The target is a hemerythrin domain-containing protein from Calditrichota, with the sequence: MKRSKYLIPLSWEHHAALVNANRVKRGLEIMAQEQIIREFIDYVWKTDLHPHFDREESVLATGADWQKVPEEFRRHMLDDHREFELLAKTIAEEDDTDRLREAMIRFSDLLDAHVRFEERQLFPAIEKVYDKTTLQRAGKELKKRHVPGCVIWKPEFWKK

The starting design is a 64-residue minibinder: MLEELLDNMGLDDLTPEQREKMEKTVKKLEKQYKENPSMSEKEFFAYLIQVLAHMAFFGFDSEF

Backbone model:
Amino acid sequence: MKRSKYLIPLSWEHHAALVNANRVKRGLEIMAQEQIIREFIDYVWKTDLHPHFDREESVLATGADWQKVPEEFRRHMLDDHREFELLAKTIAEEDDTDRLREAMIRFSDLLDAHVRFEERQLFPAIEKVYDKTTLQRAGKELKKRHVPGCVIWKPEFWKK
Amino acid sequence: MLEELLDNMGLDDLTPEQREKMEKTVKKLEKQYKENPSMSEKEFFAYLIQVLAHMAFFGFDSEF
Repeated sequence: MKRSKYLIPLSWEHHAALVNANRVKRGLEIMAQEQIIREFIDYVWKTDLHPHFDREESVLATGADWQKVPEEFRRHMLDDHREFELLAKTIAEEDDTDRLREAMIRFSDLLDAHVRFEERQLFPAIEKVYDKTTLQRAGKELKKRHVPGCVIWKPEFWKK
Repeated sequence: MLEELLDNMGLDDLTPEQREKMEKTVKKLEKQYKENPSMSEKEFFAYLIQVLAHMAFFGFDSEF
């Protein structure tokens, strides 16, 4: 199925998010230093993910057409976004290495699952029920505010 | 080029079939880019990451 051009900016942000989720997962698997991974997550959260979720909520997931999307999907998106806020705070503040590692594993897993939910279930539902003019107006704002996401990061802690 | 991209993305557990498909795609796109450069080398690298991320995470038969 072909993604609506009006949602492509969000899907590009999702590709970067999946790459970064994978980087976190690999870093944890090869036992990279937790402090290095935490700094990466904090940067990605503040520069990429939190603003991305805010754009989804303020630009796309609003108004009368949003109410046509199944309640289960609407709730799922918002619940995940709120959980990320709690996880990001936990990751930034946790002093116990085991609990920090557990939170970072959860962050990576949730990010992967959340993006797949949006791409495979939520966005198709939006594309099905949104009026063309509603989607076009949202798409214009999403393209204007698009941020490509973190591609370059040092140290590359996910590499052996 | 493929190994550099996969290293950047942290992808090292692809099946031989997936890797072969990615390599064919990258070689095709590199050839097209060399014959008619339409963007900077940095932009092309970022574009390849988008293509490979789509293949790795959403499947090789999907269009985006």

The site combines a helical face of the target (W12, H15, L18, V19, N22, R23, R26, R116 and E119) with loop residues V151, W158 and K159. The binder meets it mainly through the end of helix 1, the following loop and helix 3. All structures and binding outcomes here are computational estimates, and none has been measured. Each step substitutes residues in the reference, the best binder so far, and is compared with it.

The first step is F57M. In helix 3, F57 rests against the target's L18 and V19, and its backbone hydrogen-bonds to R116. The expectation is that F57M greatly weakens binding. The variant has no reliable pose, perhaps because flexible methionine cannot replace a broad, rigid ring on this hydrophobic patch.

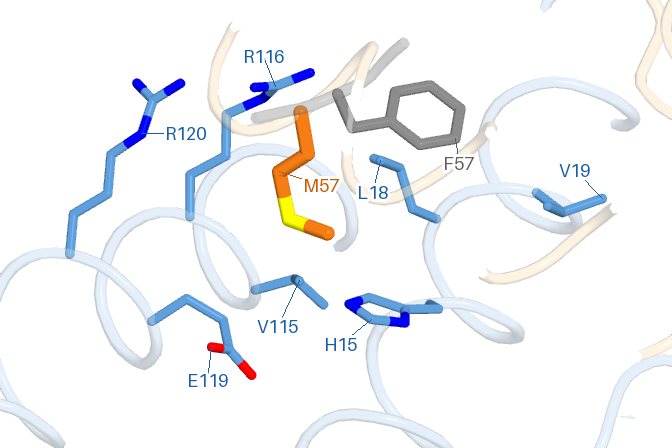
F57M near target L18, V19 and R116, with the old side chain gray, the new one orange and target residues blue. Each close-up shows one of several predicted models, with close polar atoms joined by dashes; the text follows the consensus of the predictions, so the two can differ.

S62E changes a loop serine that has no stable contact with the target. Against the reference, predicted binding is stronger, and S62E is carried forward. E62 makes no lasting contact either, although the binder's N8 gains a hydrogen bond to the backbone of target V151. The added charge may act indirectly, but the local contacts do not explain the gain.

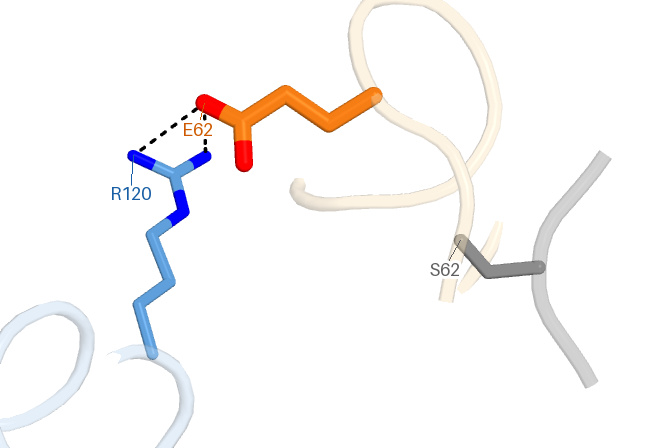
S62E near target R120, with the old binder laid onto the new pose.

D12E/F58I alters a loop aspartate that forms a salt bridge with target R26 and a helix 3 phenylalanine that lies against target H15, L18 and E119. With both present, the binder's hold is predicted to loosen. E12 keeps the bridge, while I58 leaves H15 and gains a backbone hydrogen bond to R120. Binder I49 picks up target V151, but N8 and Q50 lose their bonds to the target backbone. Those losses may account for the decline, which cannot be assigned to either substitution.

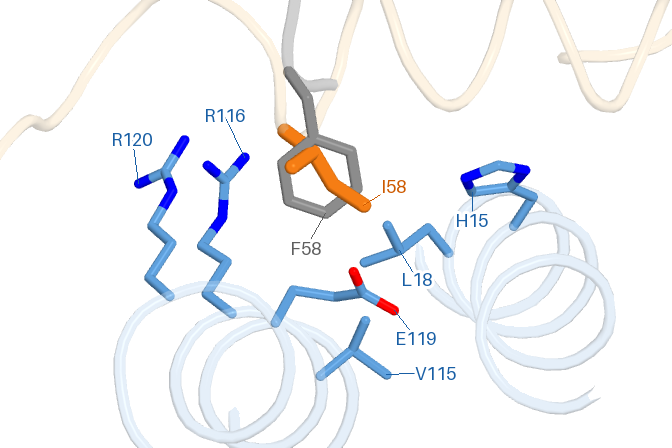
F58I among target H15, L18, E119 and R120.

L11P/D12E changes adjacent loop residues: L11 only grazes target N22, and D12 pairs with target R26. The pair severely compromises predicted affinity, and no convincing pose emerges. Since a pose survived D12E in the previous step, suspicion falls on proline, which could distort the loop by restricting its backbone.

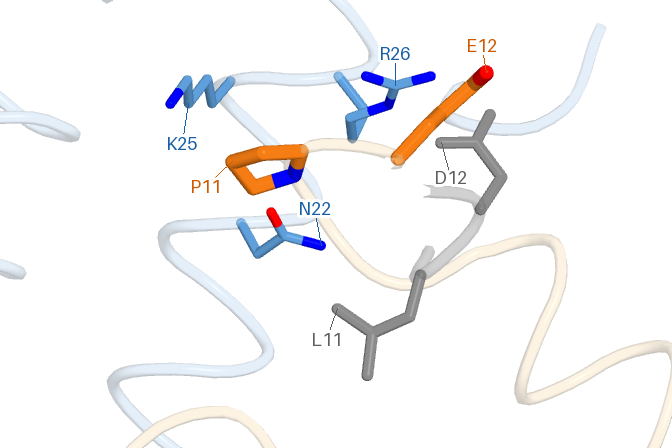
L11P/D12E near target N22, K25 and R26, with the variant laid onto the earlier design's pose.

L11F/F64W enlarges the same leucine and the terminal F64, which has no persistent target contact in this reference. Binding is expected to weaken sharply. The variant cannot be placed with confidence. Extra bulk may crowd the loop or terminus, but the sparse original contacts offer little explanation.

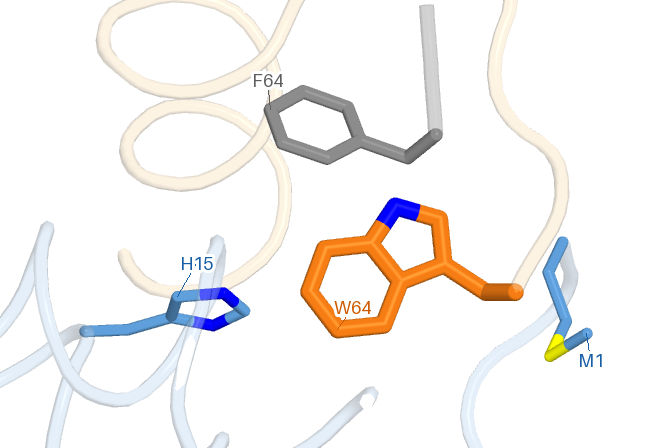
F64W near target M1 and H15, with the variant laid onto the earlier design's pose.

N8I/D12I replaces two polar residues. Besides the D12 bridge to target R26, it affects N8 in helix 1, whose backbone bonds to target R23 and W158 and whose side chain bonds to R23 and the V151 backbone. Relative to the reference, computed binding is weaker. I8 retains only the backbone bond to R23, and I12 simply leans on R26. Nonpolar side chains probably suit this arginine-rich edge poorly, though their separate costs are unknown.

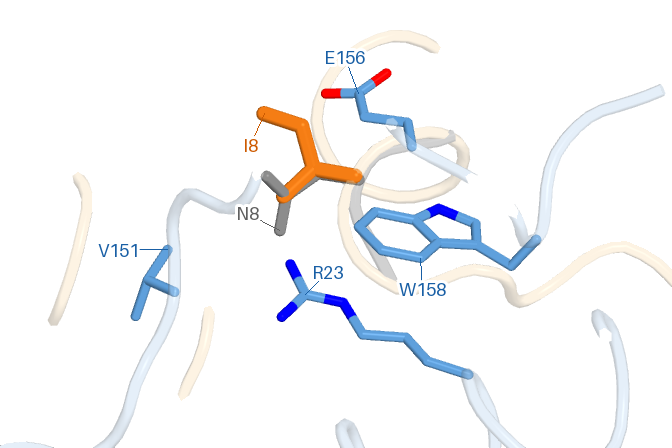
N8I among target R23, V151, E156 and W158.

M9Y/F58D changes M9, which covers target V19 and bonds through its backbone to N22, along with F58 on target H15, L18 and E119. With these substitutions, the modelled hold loosens drastically, leaving no dependable pose. Aspartate would put a negative charge beside E119 and remove hydrophobic cover from L18, while tyrosine may be too bulky over V19. Either could be responsible.

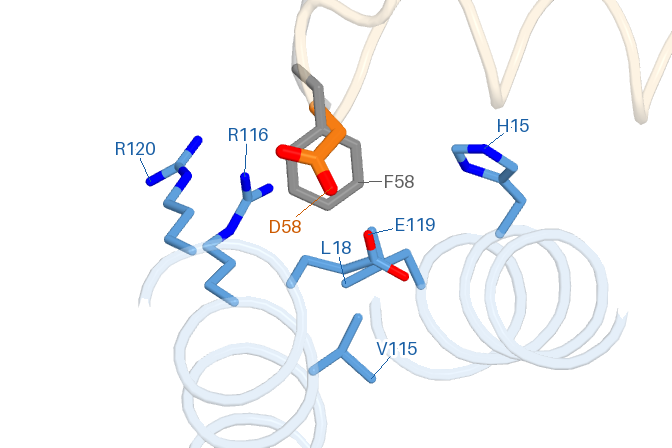
F58D among target H15, L18, E119 and R120.

D12N/F57Q puts amides in place of the aspartate paired with target R26 and the ring on target L18 and V19. The combination greatly reduces predicted affinity. No credible complex results, consistent with polar glutamine suiting the hydrophobic patch poorly, although the loss of charge at position 12 may contribute.

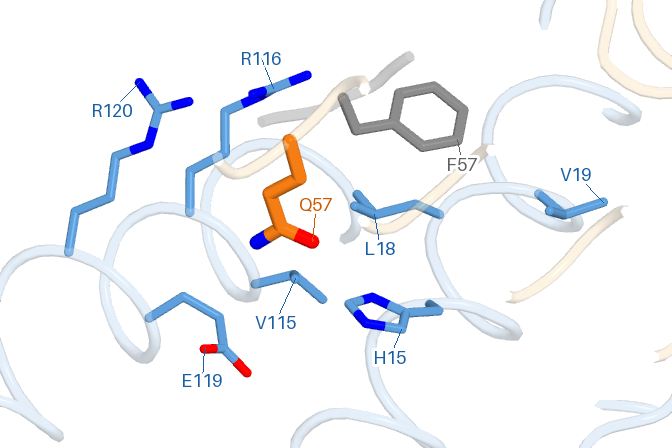
F57Q among target L18, V19 and R116.

N8S/Q50L changes N8, with its bonds to target R23, W158 and V151, and Q50 in helix 3, which lies on target W12 and hydrogen-bonds to its backbone and to H15. The prediction is that binding strengthens, and both substitutions join the reference. S8 keeps the bonds to R23 and W158 but not V151. L50 nestles among target W12, H15, A16 and V151, while binder K42 and F45 reach target I152 and A46 meets V151. Broader nonpolar packing plausibly outweighs the lost hydrogen bonds, but this step does not separate the two substitutions.

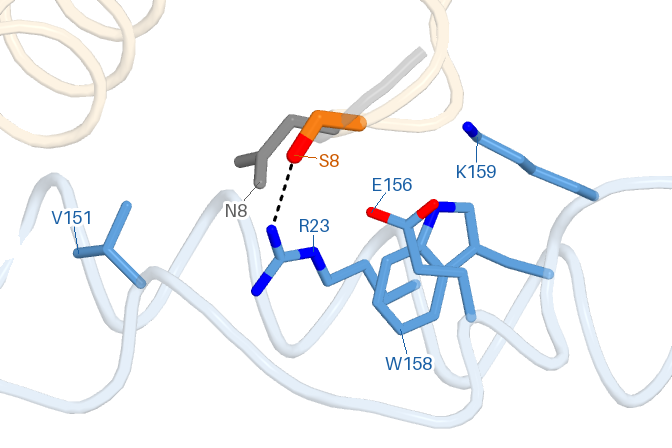
N8S among target R23, V151, E156 and W158.

D7S/A46R changes D7 in helix 1, whose backbone bonds to target W158, and A46 in helix 3, which touches target V151. Predicted binding is about equivalent, so the reference stands. S7 adds a hydrogen bond to K159 and R46 still meets V151, but binder F45 and L50 lose contact with I152 and V151, respectively. Gains and losses may cancel.

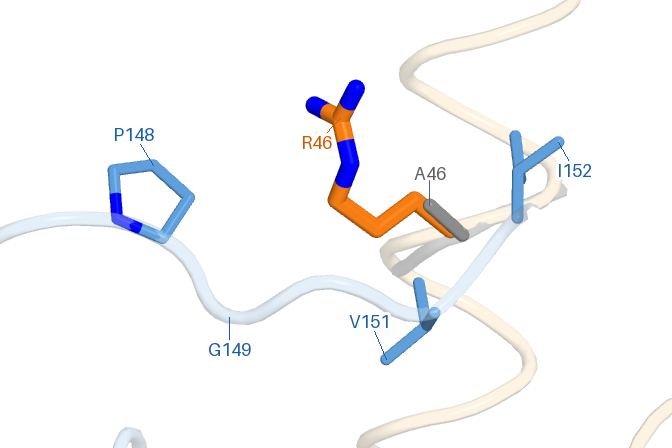
A46R near target P148, V151 and I152.

S8N/F57L replaces the serine bonded to target R23 and W158 and the ring over target L18 and V19. With this pair, the hold is expected to loosen greatly. N8 adds a bond to target E156, while L57 leaves V19 and reaches toward V115, R116, E119 and R120. Binder Y47 gains target W12, but F58 loses H15 and L18, and F45 loses I152. Helix 3 appears to be reseated, though neither substitution can be singled out here.

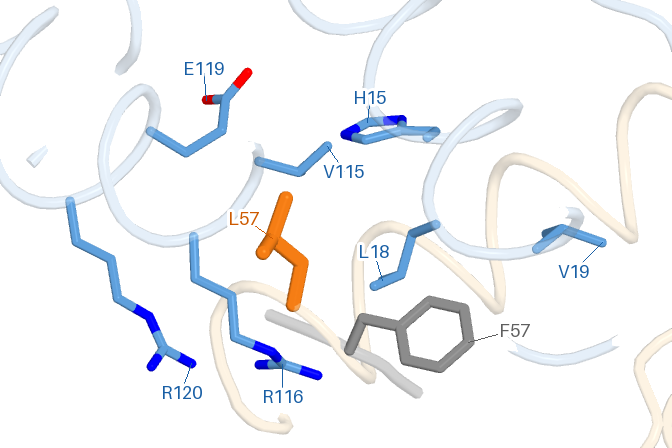
F57L among target L18, V19, V115, R116 and E119.

D7S/D12S removes two carboxylates, from the residue whose backbone bonds to target W158 and the one bridging to target R26. The pair largely spares predicted affinity and is not adopted. S7 again bonds to K159, while S12 only brushes R26. The salt bridge therefore seems dispensable, at least when S7 is present.

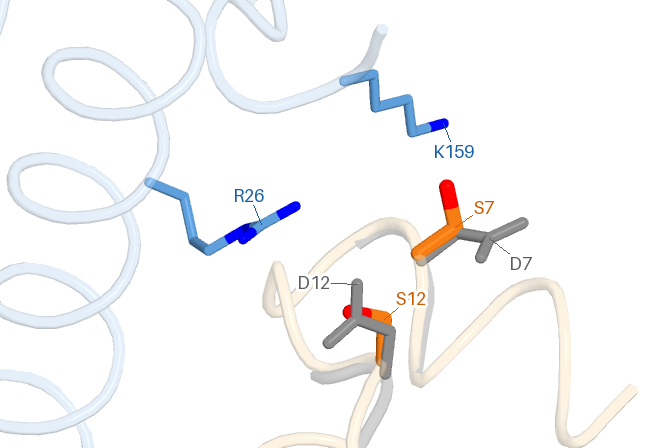
D7S/D12S near target R26 and K159.

S8G removes a side chain that hydrogen-bonds to target R23, at a position whose backbone engages R23 and W158. Binding is expected to weaken markedly. No trustworthy pose remains. Glycine lacks the hydroxyl, and its flexibility may also unsettle the end of helix 1.

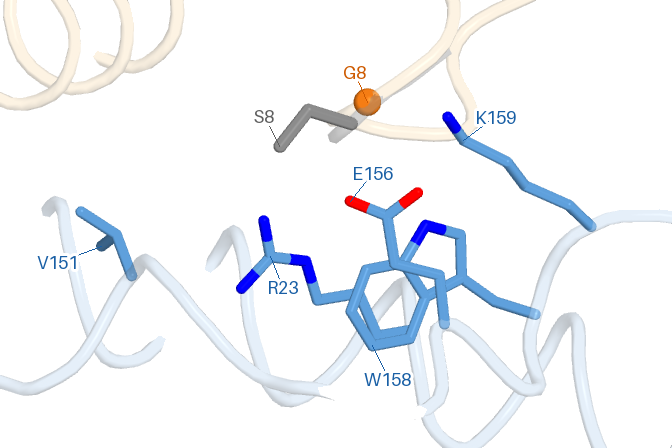
S8G among target R23, W158 and K159.

M9L/F57N changes two residues that touch target V19, with M9 also bonding to target N22 and F57 covering L18. Compared with the reference, modelled binding is far weaker. The pose is again uncertain. Small, polar asparagine is a likely poor match for the patch, but an effect of leucine's branching at position 9 cannot be excluded.

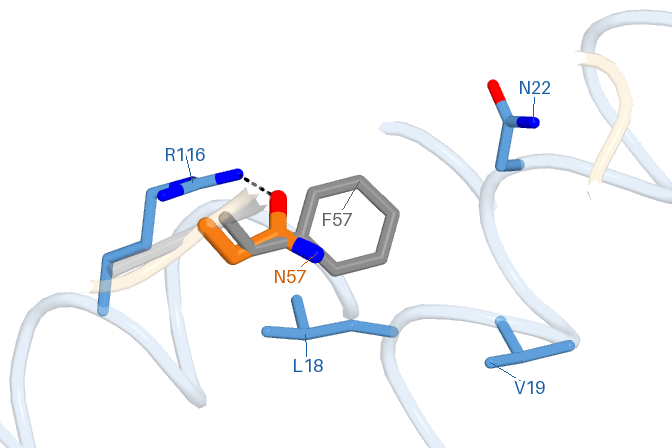
F57N among target L18, V19, N22 and R116.

A46Y/L50Y places tyrosines along helix 3, where A46 touches target V151 and L50 sits among target W12, H15, A16 and V151. With both present, the predicted hold stays about the same, and the reference is retained. Y46 spans P148 and V151, whereas Y50 keeps only W12 and H15. Binder F45, Y47 and F57 gain target V151, W12 and N22, respectively, but the I152 contacts and the S8 side-chain bond to R23 disappear. The rings seem to redistribute packing without improving it.

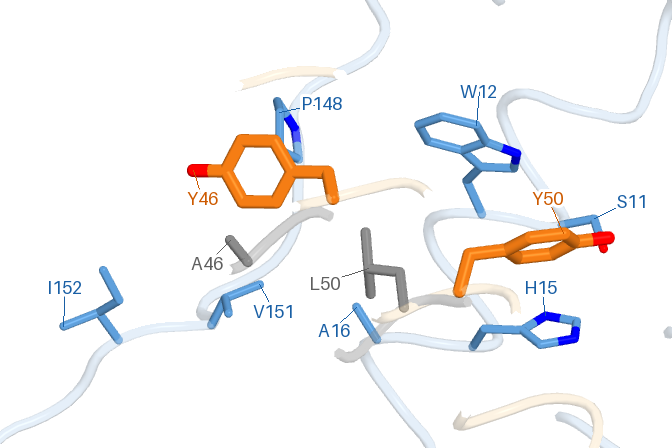
A46Y/L50Y among target W12, H15, P148 and V151.

S8N alone restores the original asparagine where serine bonds to target R23 and W158. The substitution severely compromises predicted affinity. N8 keeps those bonds and adds one to E156, so the contacts do not explain the loss. Earlier references tolerated asparagine, suggesting that the preference for serine depends on the L50 background. This result could also account for the S8N/F57L outcome, leaving the effect of F57L unresolved.

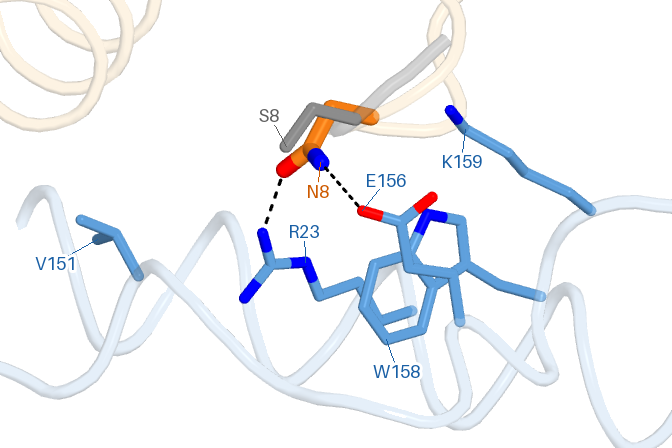
S8N among target R23, E156 and W158.

Q32E/F58L changes Q32 in helix 2, which has no stable target contact, and F58, which lies against target H15, L18 and E119. The expectation is that binding strengthens, and both substitutions are kept. E32 makes no steady contact. L58 retains L18 and E119, gives up H15 and gains a backbone bond to R120. Binder Y47 and V51 now meet target W12 and the L50 backbone bonds to H15, although A46 leaves V151. The smaller side chain may let helix 3 settle toward W12. However, I58 made the same local contacts in a variant predicted to be weaker, so side-chain shape, background or the accompanying substitutions probably matter.

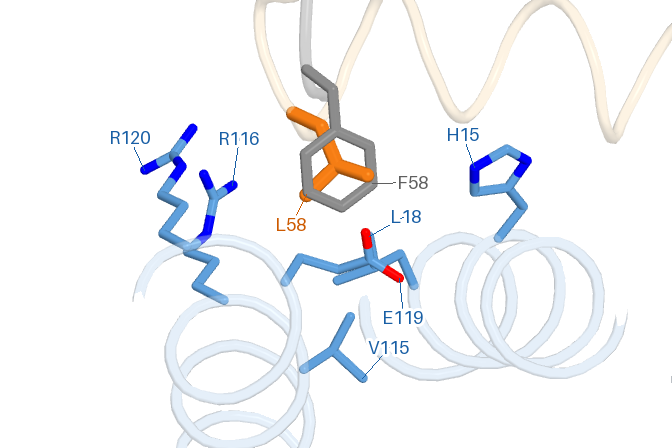
F58L among target H15, L18, E119 and R120.

The best design overall carries N8S/Q32E/Q50L/F58L/S62E. It has a confidently modelled interface and is predicted to bind far better than the starting design: MLEELLDSMGLDDLTPEQREKMEKTVKKLEKEYKENPSMSEKEFFAYLILVLAHMAFLGFDEEF

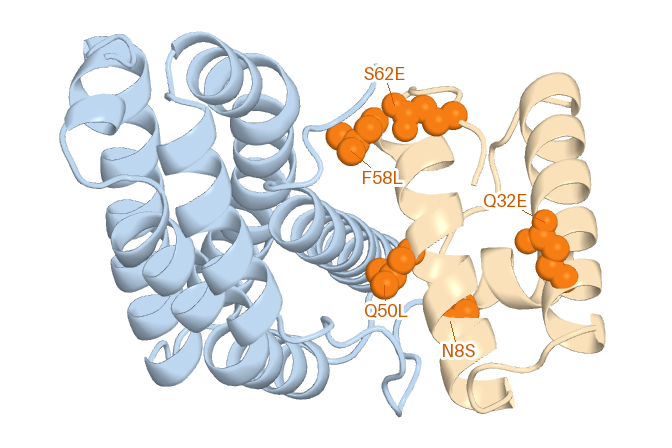
The final complex, with the target pale blue, the binder pale orange and side chains that differ from the start as orange spheres.

For this target, the predictions favor a largely hydrophobic helix 3 beside a polar anchor at the end of helix 1. Binder position 57 is best left as phenylalanine over target L18 and V19, since every variant replacing it fares far worse, although only methionine was tried alone. Leucine is favored at 50, against target W12, H15 and A16, and at 58, against L18 and E119, with each adopted as part of a pair. Binder Y47, V51, A53 and H54 complete the packing on target W12 and H15, while K42, F45 and I49 meet the target loop at V151 and I152.

At the anchor, the predictions favor serine at binder position 8, bonded to target R23 and W158, with M9 retained over V19. Glutamate at 62 helps without a clear contact, and positions 7, 12 and 46 allow some variation. Glycine at 8 is to be avoided, as is asparagine there alongside L50. Evidence from paired substitutions also counts against isoleucines at 8 and 12, proline or phenylalanine at 11, polar residues at 57 and aspartate at 58.